# Reshaping a minibinder against a Sharpea sigma factor

The target was a sigma-70 family RNA polymerase sigma factor from Sharpea.

Target sequence: MTIEDTRNYLNNYKALLDKIEYLEAKADGLKSPSFQAIRGYSTRNINDIMDDIGELVRKMEEIEDFIELLDNPSELLAIRYRYIDGMKLEDIAENMSYSVRSVAYFLSKGVKHLTDIANAEGLSLPCGTRARRK

Starting minibinder: SIVAEQVAESDRLVGAAERAHASGRDLPTVIQDLRTQELVLLLLSRRPSVTDRERAAIRQASDRLFHAKDALKKRLAAQ

The predicted pose of the binder on its target:
């Protein structure tokens, strides 16, 4: 596992969040009367979308659980602001009352520490699906 | 407003988390409720209709949920 592999895994959070927003919009469209008249309403289609959203949420929760392996509170919070909340470095720095340089340091150390944890525990980050430890 | 409603709901969940922390009961359930509400706030904050003031309030509520959840996770790990 490389540092770049860890960053790619963390960046997947935003992709999952974007997919949920797309599926929510799709589900709302399927409930509209004009869609029901054109397509023939089916509760199976909406249930399938809800199942897909549930699977995406479980994947997002796996990323959250991984981030929370960090022991350092500043690293944990900076990683969370950057990769979950999608905040820019300047906004993270303002919110944490640190310099941008210090935020960049905490992010870099956080990613390195997460990479070290993944390697020590034999975790395989799914940018290419791998077996979980034990 | 929906923002005011979700901030209020978040504060109710933080209160529930404080009670769960004190009692040591229902920790996994309350932790899950907190992380679900964190996701609700995240999705709400991305709506174009949300103002900068509202987004700041959501961020503050999200921080309270995160700290409450962190405290419960630590309590659970100590059991």
């Amino acid at each position: 596992m490389t540092i770049e592999d860890t960053r790619n895994y963390l960046n997947n959070y935003k992709a999952l969040l974007d997919k949920i927003e797309y599926l929510e919009a799709k589900a709302d469209g399927l409930k509209s009367p004009s869609f029901q008249a054109i397509r023939g309403y089916s509760t199976r289609n909406i249930n399938d979308i809800m199942d897909d959203i549930g699977e995406l949420v479980r994947k997002m929760e796996e990323i959250e659980d991984f981030i929370e392996l960090l022991d350092n509170p500043s690293e944990l919070l900076a990683i969370r602001y950057r990769y979950i909340d999608g905040m820019k470095l300047e906004d993270i720095a303002e919110n944490m009352s640190y310099s941008v340089r210090s935020v960049a340091y905490f992010l870099s150390k956080g990613v390195k520490h997460l990479t070290d944890i993944a390697n020590a525990e034999g975790l395989s980050l799914p940018c290419g699906t791998r077996a979980r430890r034990k | 407003s929906i923002v005011a409603e979700q901030v209020a709901e978040s504060d109710r969940l933080v209160g529930a988390a404080e009670r769960a922390h004190a009692s040591g009961r229902d920790l996994p359930t309350v932790i899950q409720d907190l992380r679900t509400q964190e996701l609700v706030l995240l999705l709400l904050s991305r709506r174009p209709s949300v103002t900068d003031r509202e987004r700041a309030a959501i961020r503050q509520a999200s921080d309270r949920l995160f700290h409450a959840k962190d405290a419960l996770k630590k309590r659970l790990a100590a059991q």

All structures and binding effects here were computed predictions, not measurements.

## R35K

The first mutant put lysine in place of Arg35, on the binder's second helix, which formed salt bridges with the target's Glu61, Glu64 and Asp65. Predicted affinity was lower, so the starting design remained the parent sequence. Lysine kept only the bridge to Asp65. Arginine's broad guanidinium group probably spanned this acidic cluster better than a single amine could.

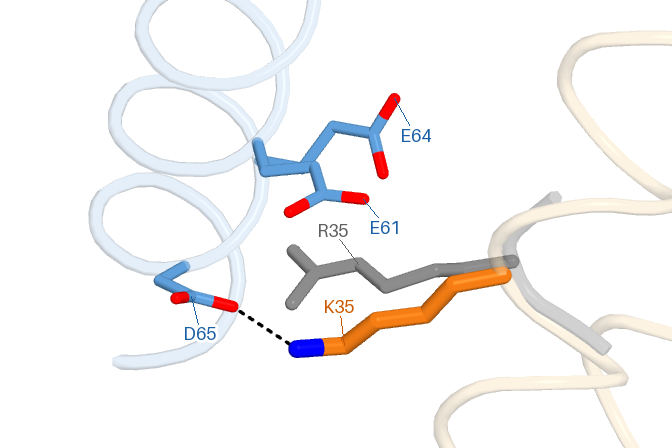
R35K, with the old side chain in gray, the new one in orange and target Glu61, Glu64 and Asp65 in blue. The close-ups each come from a single predicted structure, whose polar contacts are dashed; the text counts only contacts that most of the models share.

## A17G/R59Q

Two replacements came together here. Binder Ala17, on the first helix, had no steady target contact, while Arg59, on the third, rested against target Met87. The pair was predicted to improve binding and was carried into the parent sequence. Gly17 also lacked a steady partner, but Gln59 hydrogen-bonded to target Asp85. That bond may have helped, although neither replacement was tested alone.

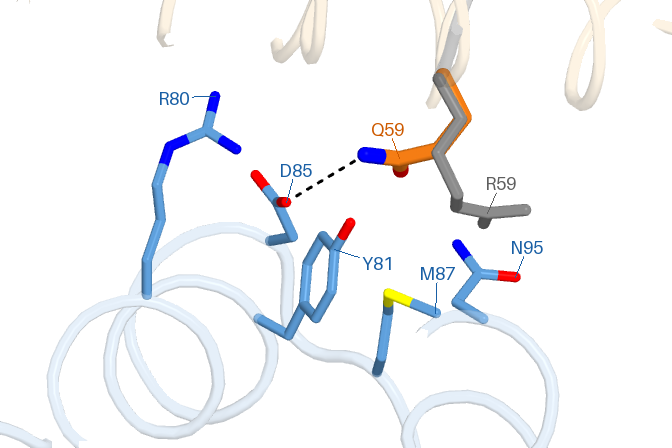
R59Q beside target Arg80, Tyr81, Asp85, Met87 and Asn95.

## L42V

Binder Leu42, on the second helix, lay against the target's Tyr13 and Leu17. With valine there, predicted affinity was far lower. Val42 retained Leu17 but lost Tyr13, while binder Leu39 picked up target Met60. Valine is hydrophobic too, but it was probably too short to cover this patch.

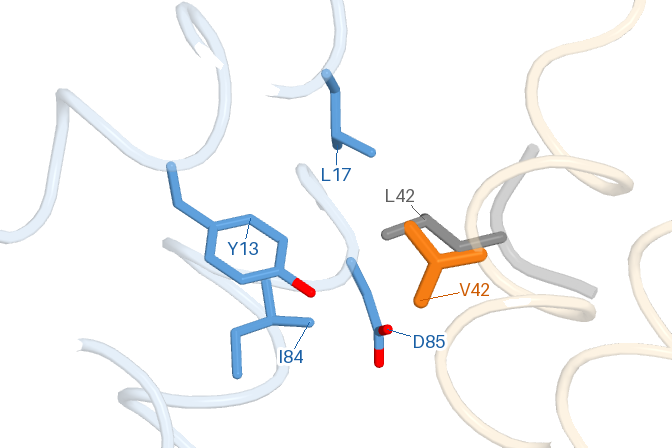
L42V near target Tyr13, Leu17, Ile84 and Asp85.

## S62D

On the binder's third helix, Ser62 only grazed target Arg80. Replacing it with aspartate was predicted to be very harmful. Asp62 found no steady partner, and binder Gln59 and Asp63 lost their respective contacts with target Asp85 and Tyr81. An acid near an arginine sounds attractive, yet this one apparently unsettled its neighbors instead.

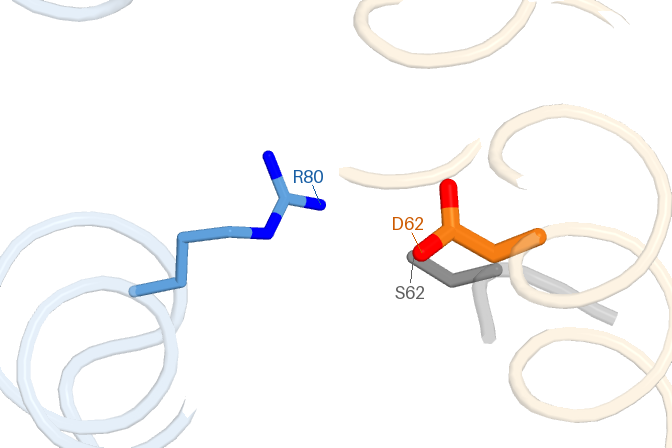
S62D beside target Arg80.

## Q59Y

This mutant exchanged binder Gln59, the hydrogen-bond partner of target Asp85, for tyrosine. It was a poorer predicted binder. The ring leaned on target Asp85 and Met87 without that bond, and binder Asp63 and Lys73 lost some packing. A smaller polar side chain seemed to suit this spot better.

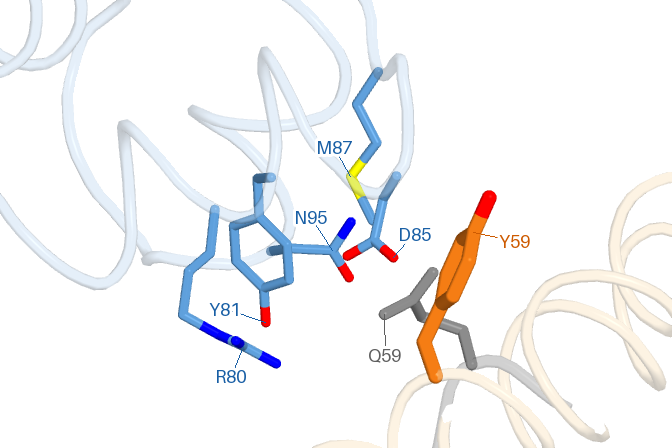
Q59Y with target residues including Asp85 and Met87.

## K73E

Binder Lys73, on the third helix, lay against target Glu68 and formed a salt bridge with it. Glutamate here was predicted to destabilize the complex severely, and the binder could no longer be placed reliably. The likely cause was that an attraction had become a repulsion between acids.

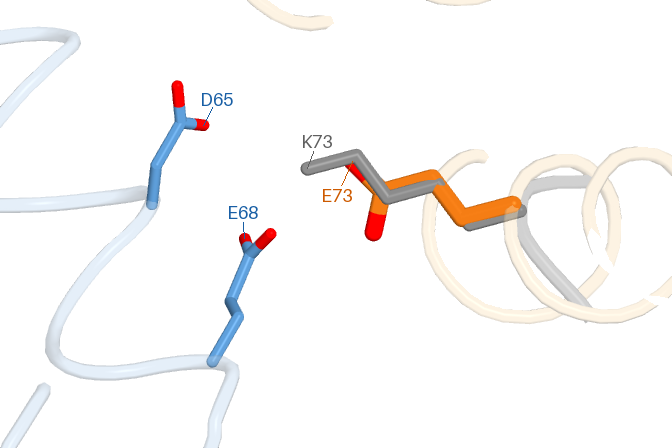
K73E overlaid on the parent complex, near target Asp65 and Glu68.

## K69V

One helical turn away, binder Lys69 also bridged to target Glu68. The valine mutant had much lower predicted affinity. No dependable arrangement of the complex emerged, but a short, uncharged side chain cannot make that salt bridge, and valine's modest helix propensity may have added to the cost.

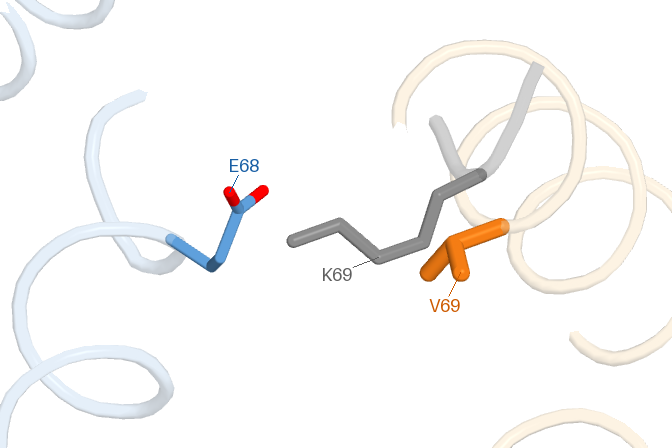
K69V beside target Glu68.

## F66I

Phe66, on the binder's third helix, nestled against target Leu76 and Arg80. Isoleucine in its place was predicted to impair binding greatly. Ile66 merely brushed Arg80, which traded its salt bridge with binder Glu38 for one with Asp70, and binder Gln59 and Asp63 lost their hydrogen bonds. A compact, branched side chain probably could not supply the ring's reach and flat face.

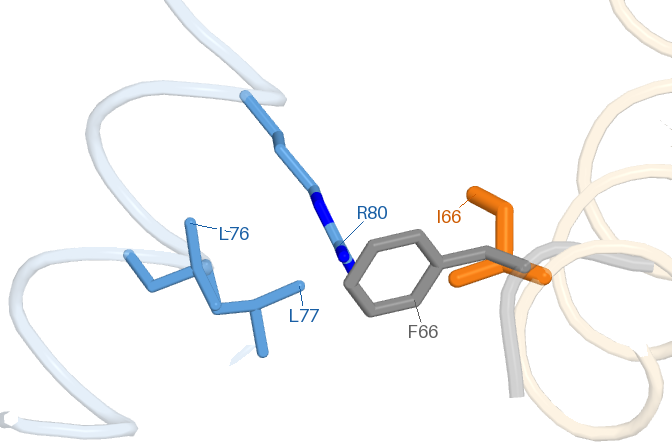
F66I against target Leu76, Leu77 and Arg80.

## F66Q

What about glutamine in place of that same ring, beside target Leu76 and Arg80? Predicted affinity fell far below that of the parent sequence. Gln66 touched Arg80 and hydrogen-bonded to it, but lost Leu76, and Arg80 again switched from binder Glu38 to Asp70. A polar bond apparently did not repay the loss of aromatic surface.

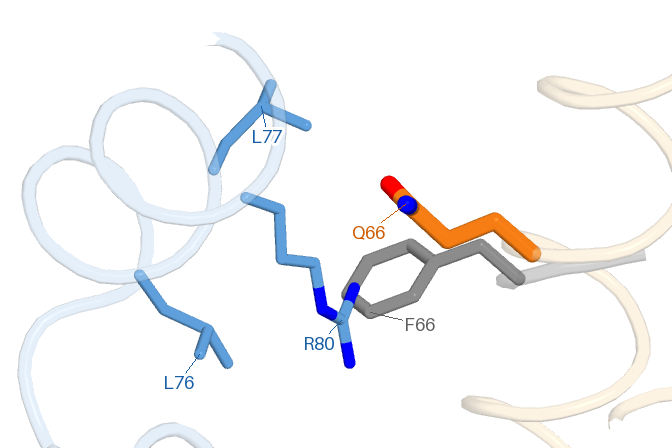
F66Q against target Leu76, Leu77 and Arg80.

## L39Y/D63M

Here tyrosine replaced binder Leu39, which touched target Val57 from the second helix, and methionine replaced Asp63, which met target Tyr81 from the third through packing and a hydrogen bond. The result was a far poorer predicted binder, with no trustworthy placement. Crowding by the ring or loss of the hydrogen bond could have been responsible, and the two could not be separated.

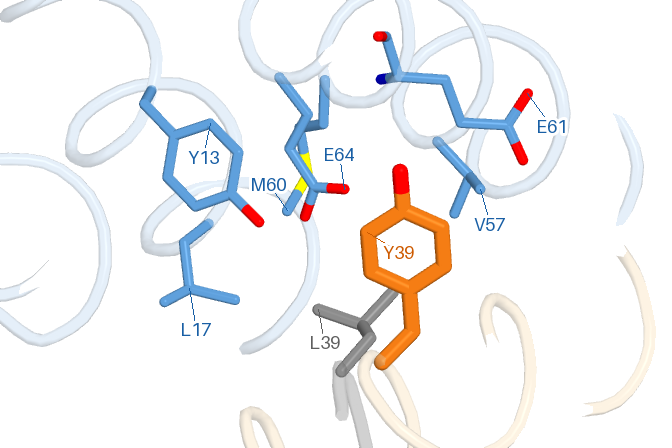
L39Y among target residues including Val57, Met60 and Glu61.

## R46I

Binder Arg46, on the second helix, stretched along target Leu17 and Glu21 and bridged to Asp18 and Glu21, although it also sat near the target's positive Lys14. Isoleucine was predicted to destabilize the complex greatly, leaving its geometry uncertain. The salt bridges were presumably worth much more than any relief from that like charge.

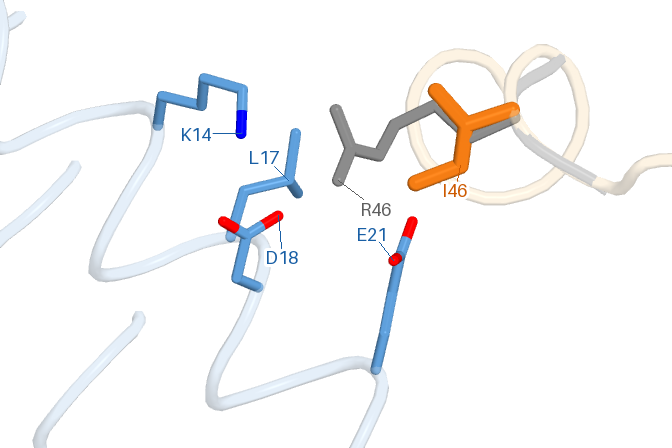
R46I overlaid on the parent complex, near target Lys14, Leu17, Asp18 and Glu21.

## R35K/F66K

This mutant placed lysines at binder Arg35, which bridged to target Glu61, Glu64 and Asp65, and at Phe66, which touched target Leu76 and Arg80. Together they were predicted to be very harmful, and no clear binding arrangement was found. R35K had already been unfavorable alone. Lys66 may have added trouble by removing the ring and setting a positive charge beside Arg80.

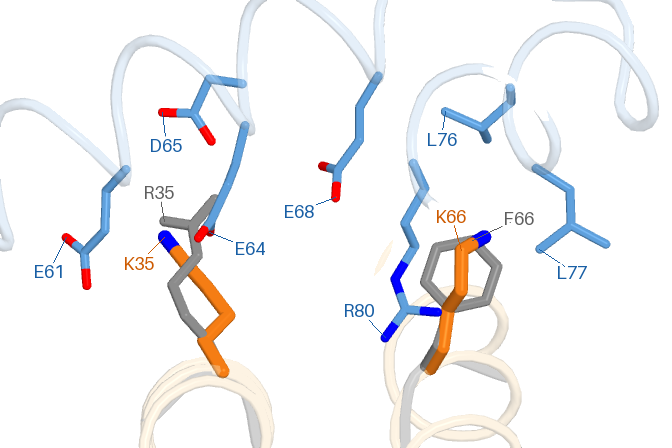
R35K/F66K overlaid on the parent complex, with target residues including Glu61, Glu64, Asp65, Leu76 and Arg80.

## F66Y

Tyrosine added a hydroxyl to binder Phe66, the ring against target Leu76 and Arg80. The replacement was predicted to be harmless but no improvement, so phenylalanine stayed. Tyr66 kept Arg80 and exchanged Leu76 for packing and a hydrogen bond with target Glu68, while binder Glu38 and Lys69 lost their salt bridges. Set beside the isoleucine and glutamine mutants, this suggested that the aromatic ring was what mattered.

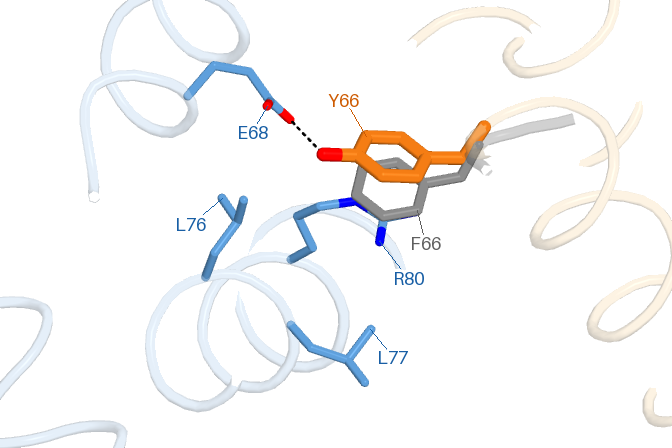
F66Y near target Glu68, Leu76, Leu77 and Arg80.

## E38L

Glu38, on the binder's second helix, formed a salt bridge with target Arg80. With leucine there, predicted affinity was higher, and the mutant became the parent sequence. Leu38 made no steady target contact, so the contacts did not explain the gain. Perhaps leucine favored the helix, or the bridge had scarcely repaid the cost of stripping water from its charges.

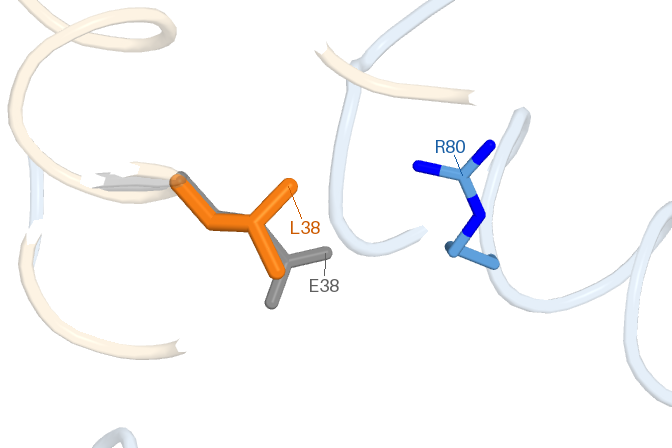
E38L beside target Arg80.

## R46D/F66I

Aspartate replaced binder Arg46, the partner of target Leu17, Asp18 and Glu21, while isoleucine replaced Phe66 beside target Leu76 and Arg80. This combination was predicted to impair binding severely, and the binder's position was unresolved. Each site had already proved sensitive alone. Asp46 would probably have repelled the target's acids, but its share of the loss was unknown.

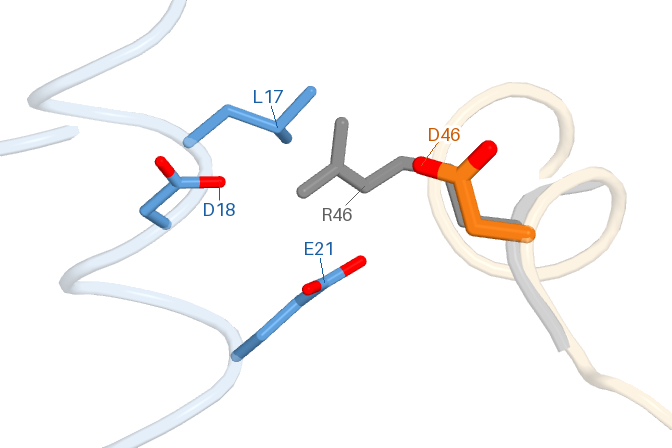
R46D overlaid on the parent complex, near target Leu17, Asp18 and Glu21.

## L42M

Back at binder Leu42, against target Tyr13 and Leu17, the replacement was methionine. It gave a poorer predicted binder, even though Met42 kept both partners and also reached target Ile84. The contacts alone did not account for that. Leucine may simply have fitted best, being longer than valine and less flexible than methionine.

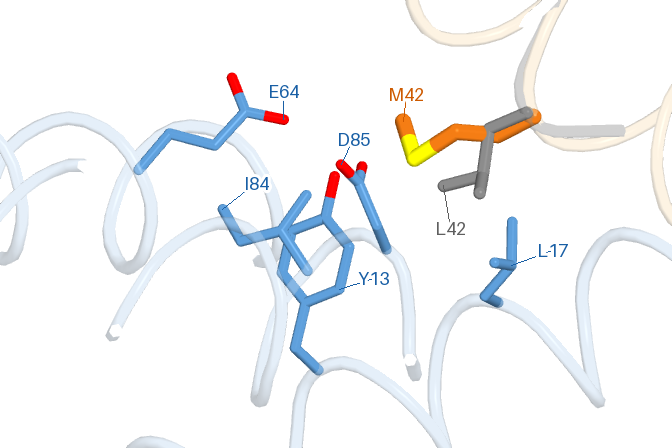
L42M with target residues including Tyr13, Leu17 and Ile84.

## D33A

Binder Asp33, on the second helix, had no lasting contact with the target. Changing it to alanine left predicted affinity about the same, and the replacement was not kept. Ala33 had no partner either, so the charge here seemed to matter little.

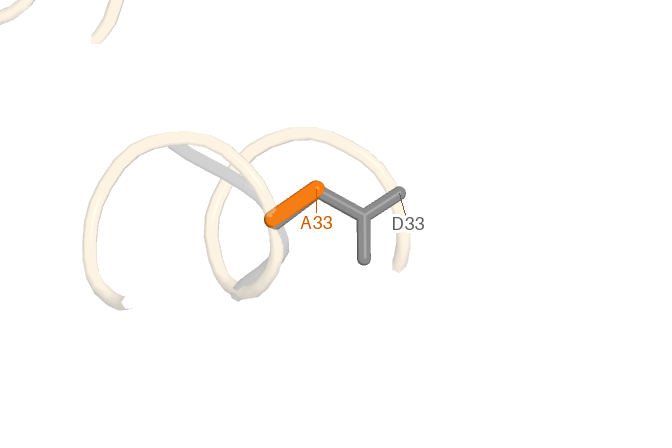
D33A, with no target residue close enough to draw.

## D70I

Asp70, on the binder's third helix, only skimmed target Leu76. Isoleucine there was predicted to stabilize the complex and joined the parent sequence. Ile70 settled against target Glu68 and Leu76, and binder Phe66 regained a contact with target Leu77 that it had made in the starting design. The gain plausibly came from extending the hydrophobic patch while removing an acid near Glu68.

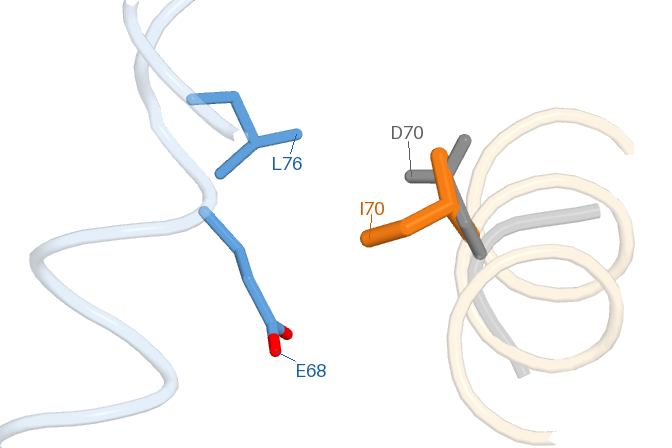
D70I beside target Glu68 and Leu76.

## A17G/E38L/R59Q/D70I

The best design overall carried these four replacements. Its predicted affinity was far higher than that of the starting design, and its interface was modelled with confidence.

Final sequence: SIVAEQVAESDRLVGAGERAHASGRDLPTVIQDLRTQLLVLLLLSRRPSVTDRERAAIQQASDRLFHAKIALKKRLAAQ

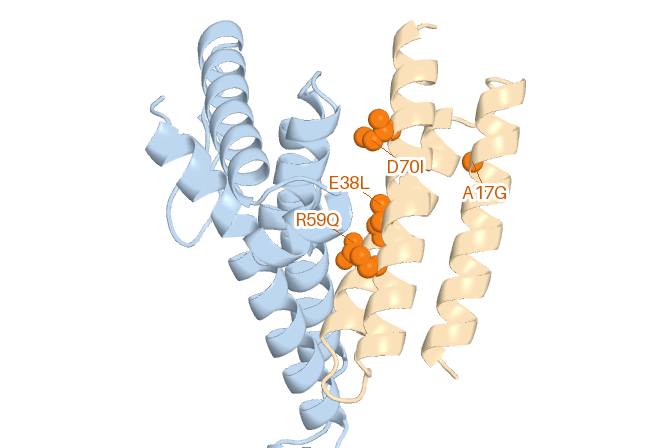
The final complex, with the target in pale blue, the binder in pale orange and the changed side chains as orange spheres.

So what did this target want from a binder? The predictions favored positive side chains facing its acids: binder Arg35 against target Glu61, Glu64 and Asp65, Arg46 against Asp18 and Glu21, and Lys69 and Lys73 against Glu68. They also favored well-fitted nonpolar surfaces, with leucine at binder position 42 against target Tyr13 and Leu17, an aromatic ring at 66 against Arg80, and isoleucine at 70 against Leu76. Leucine was preferred to glutamate at 38, despite having no steady partner.

Binder Gln59 and Asp63 supplied hydrogen bonds to target Asp85 and Tyr81. Binder Gln32, Leu39 and Leu43 completed the modelled interface, although they, like Asp63, were never changed alone.

The predictions argued against removing or reversing those positive charges, substituting lysine at 35, adding an acid at 62 or tyrosine at 59, exchanging Leu42 for valine or methionine, and giving up the ring at 66.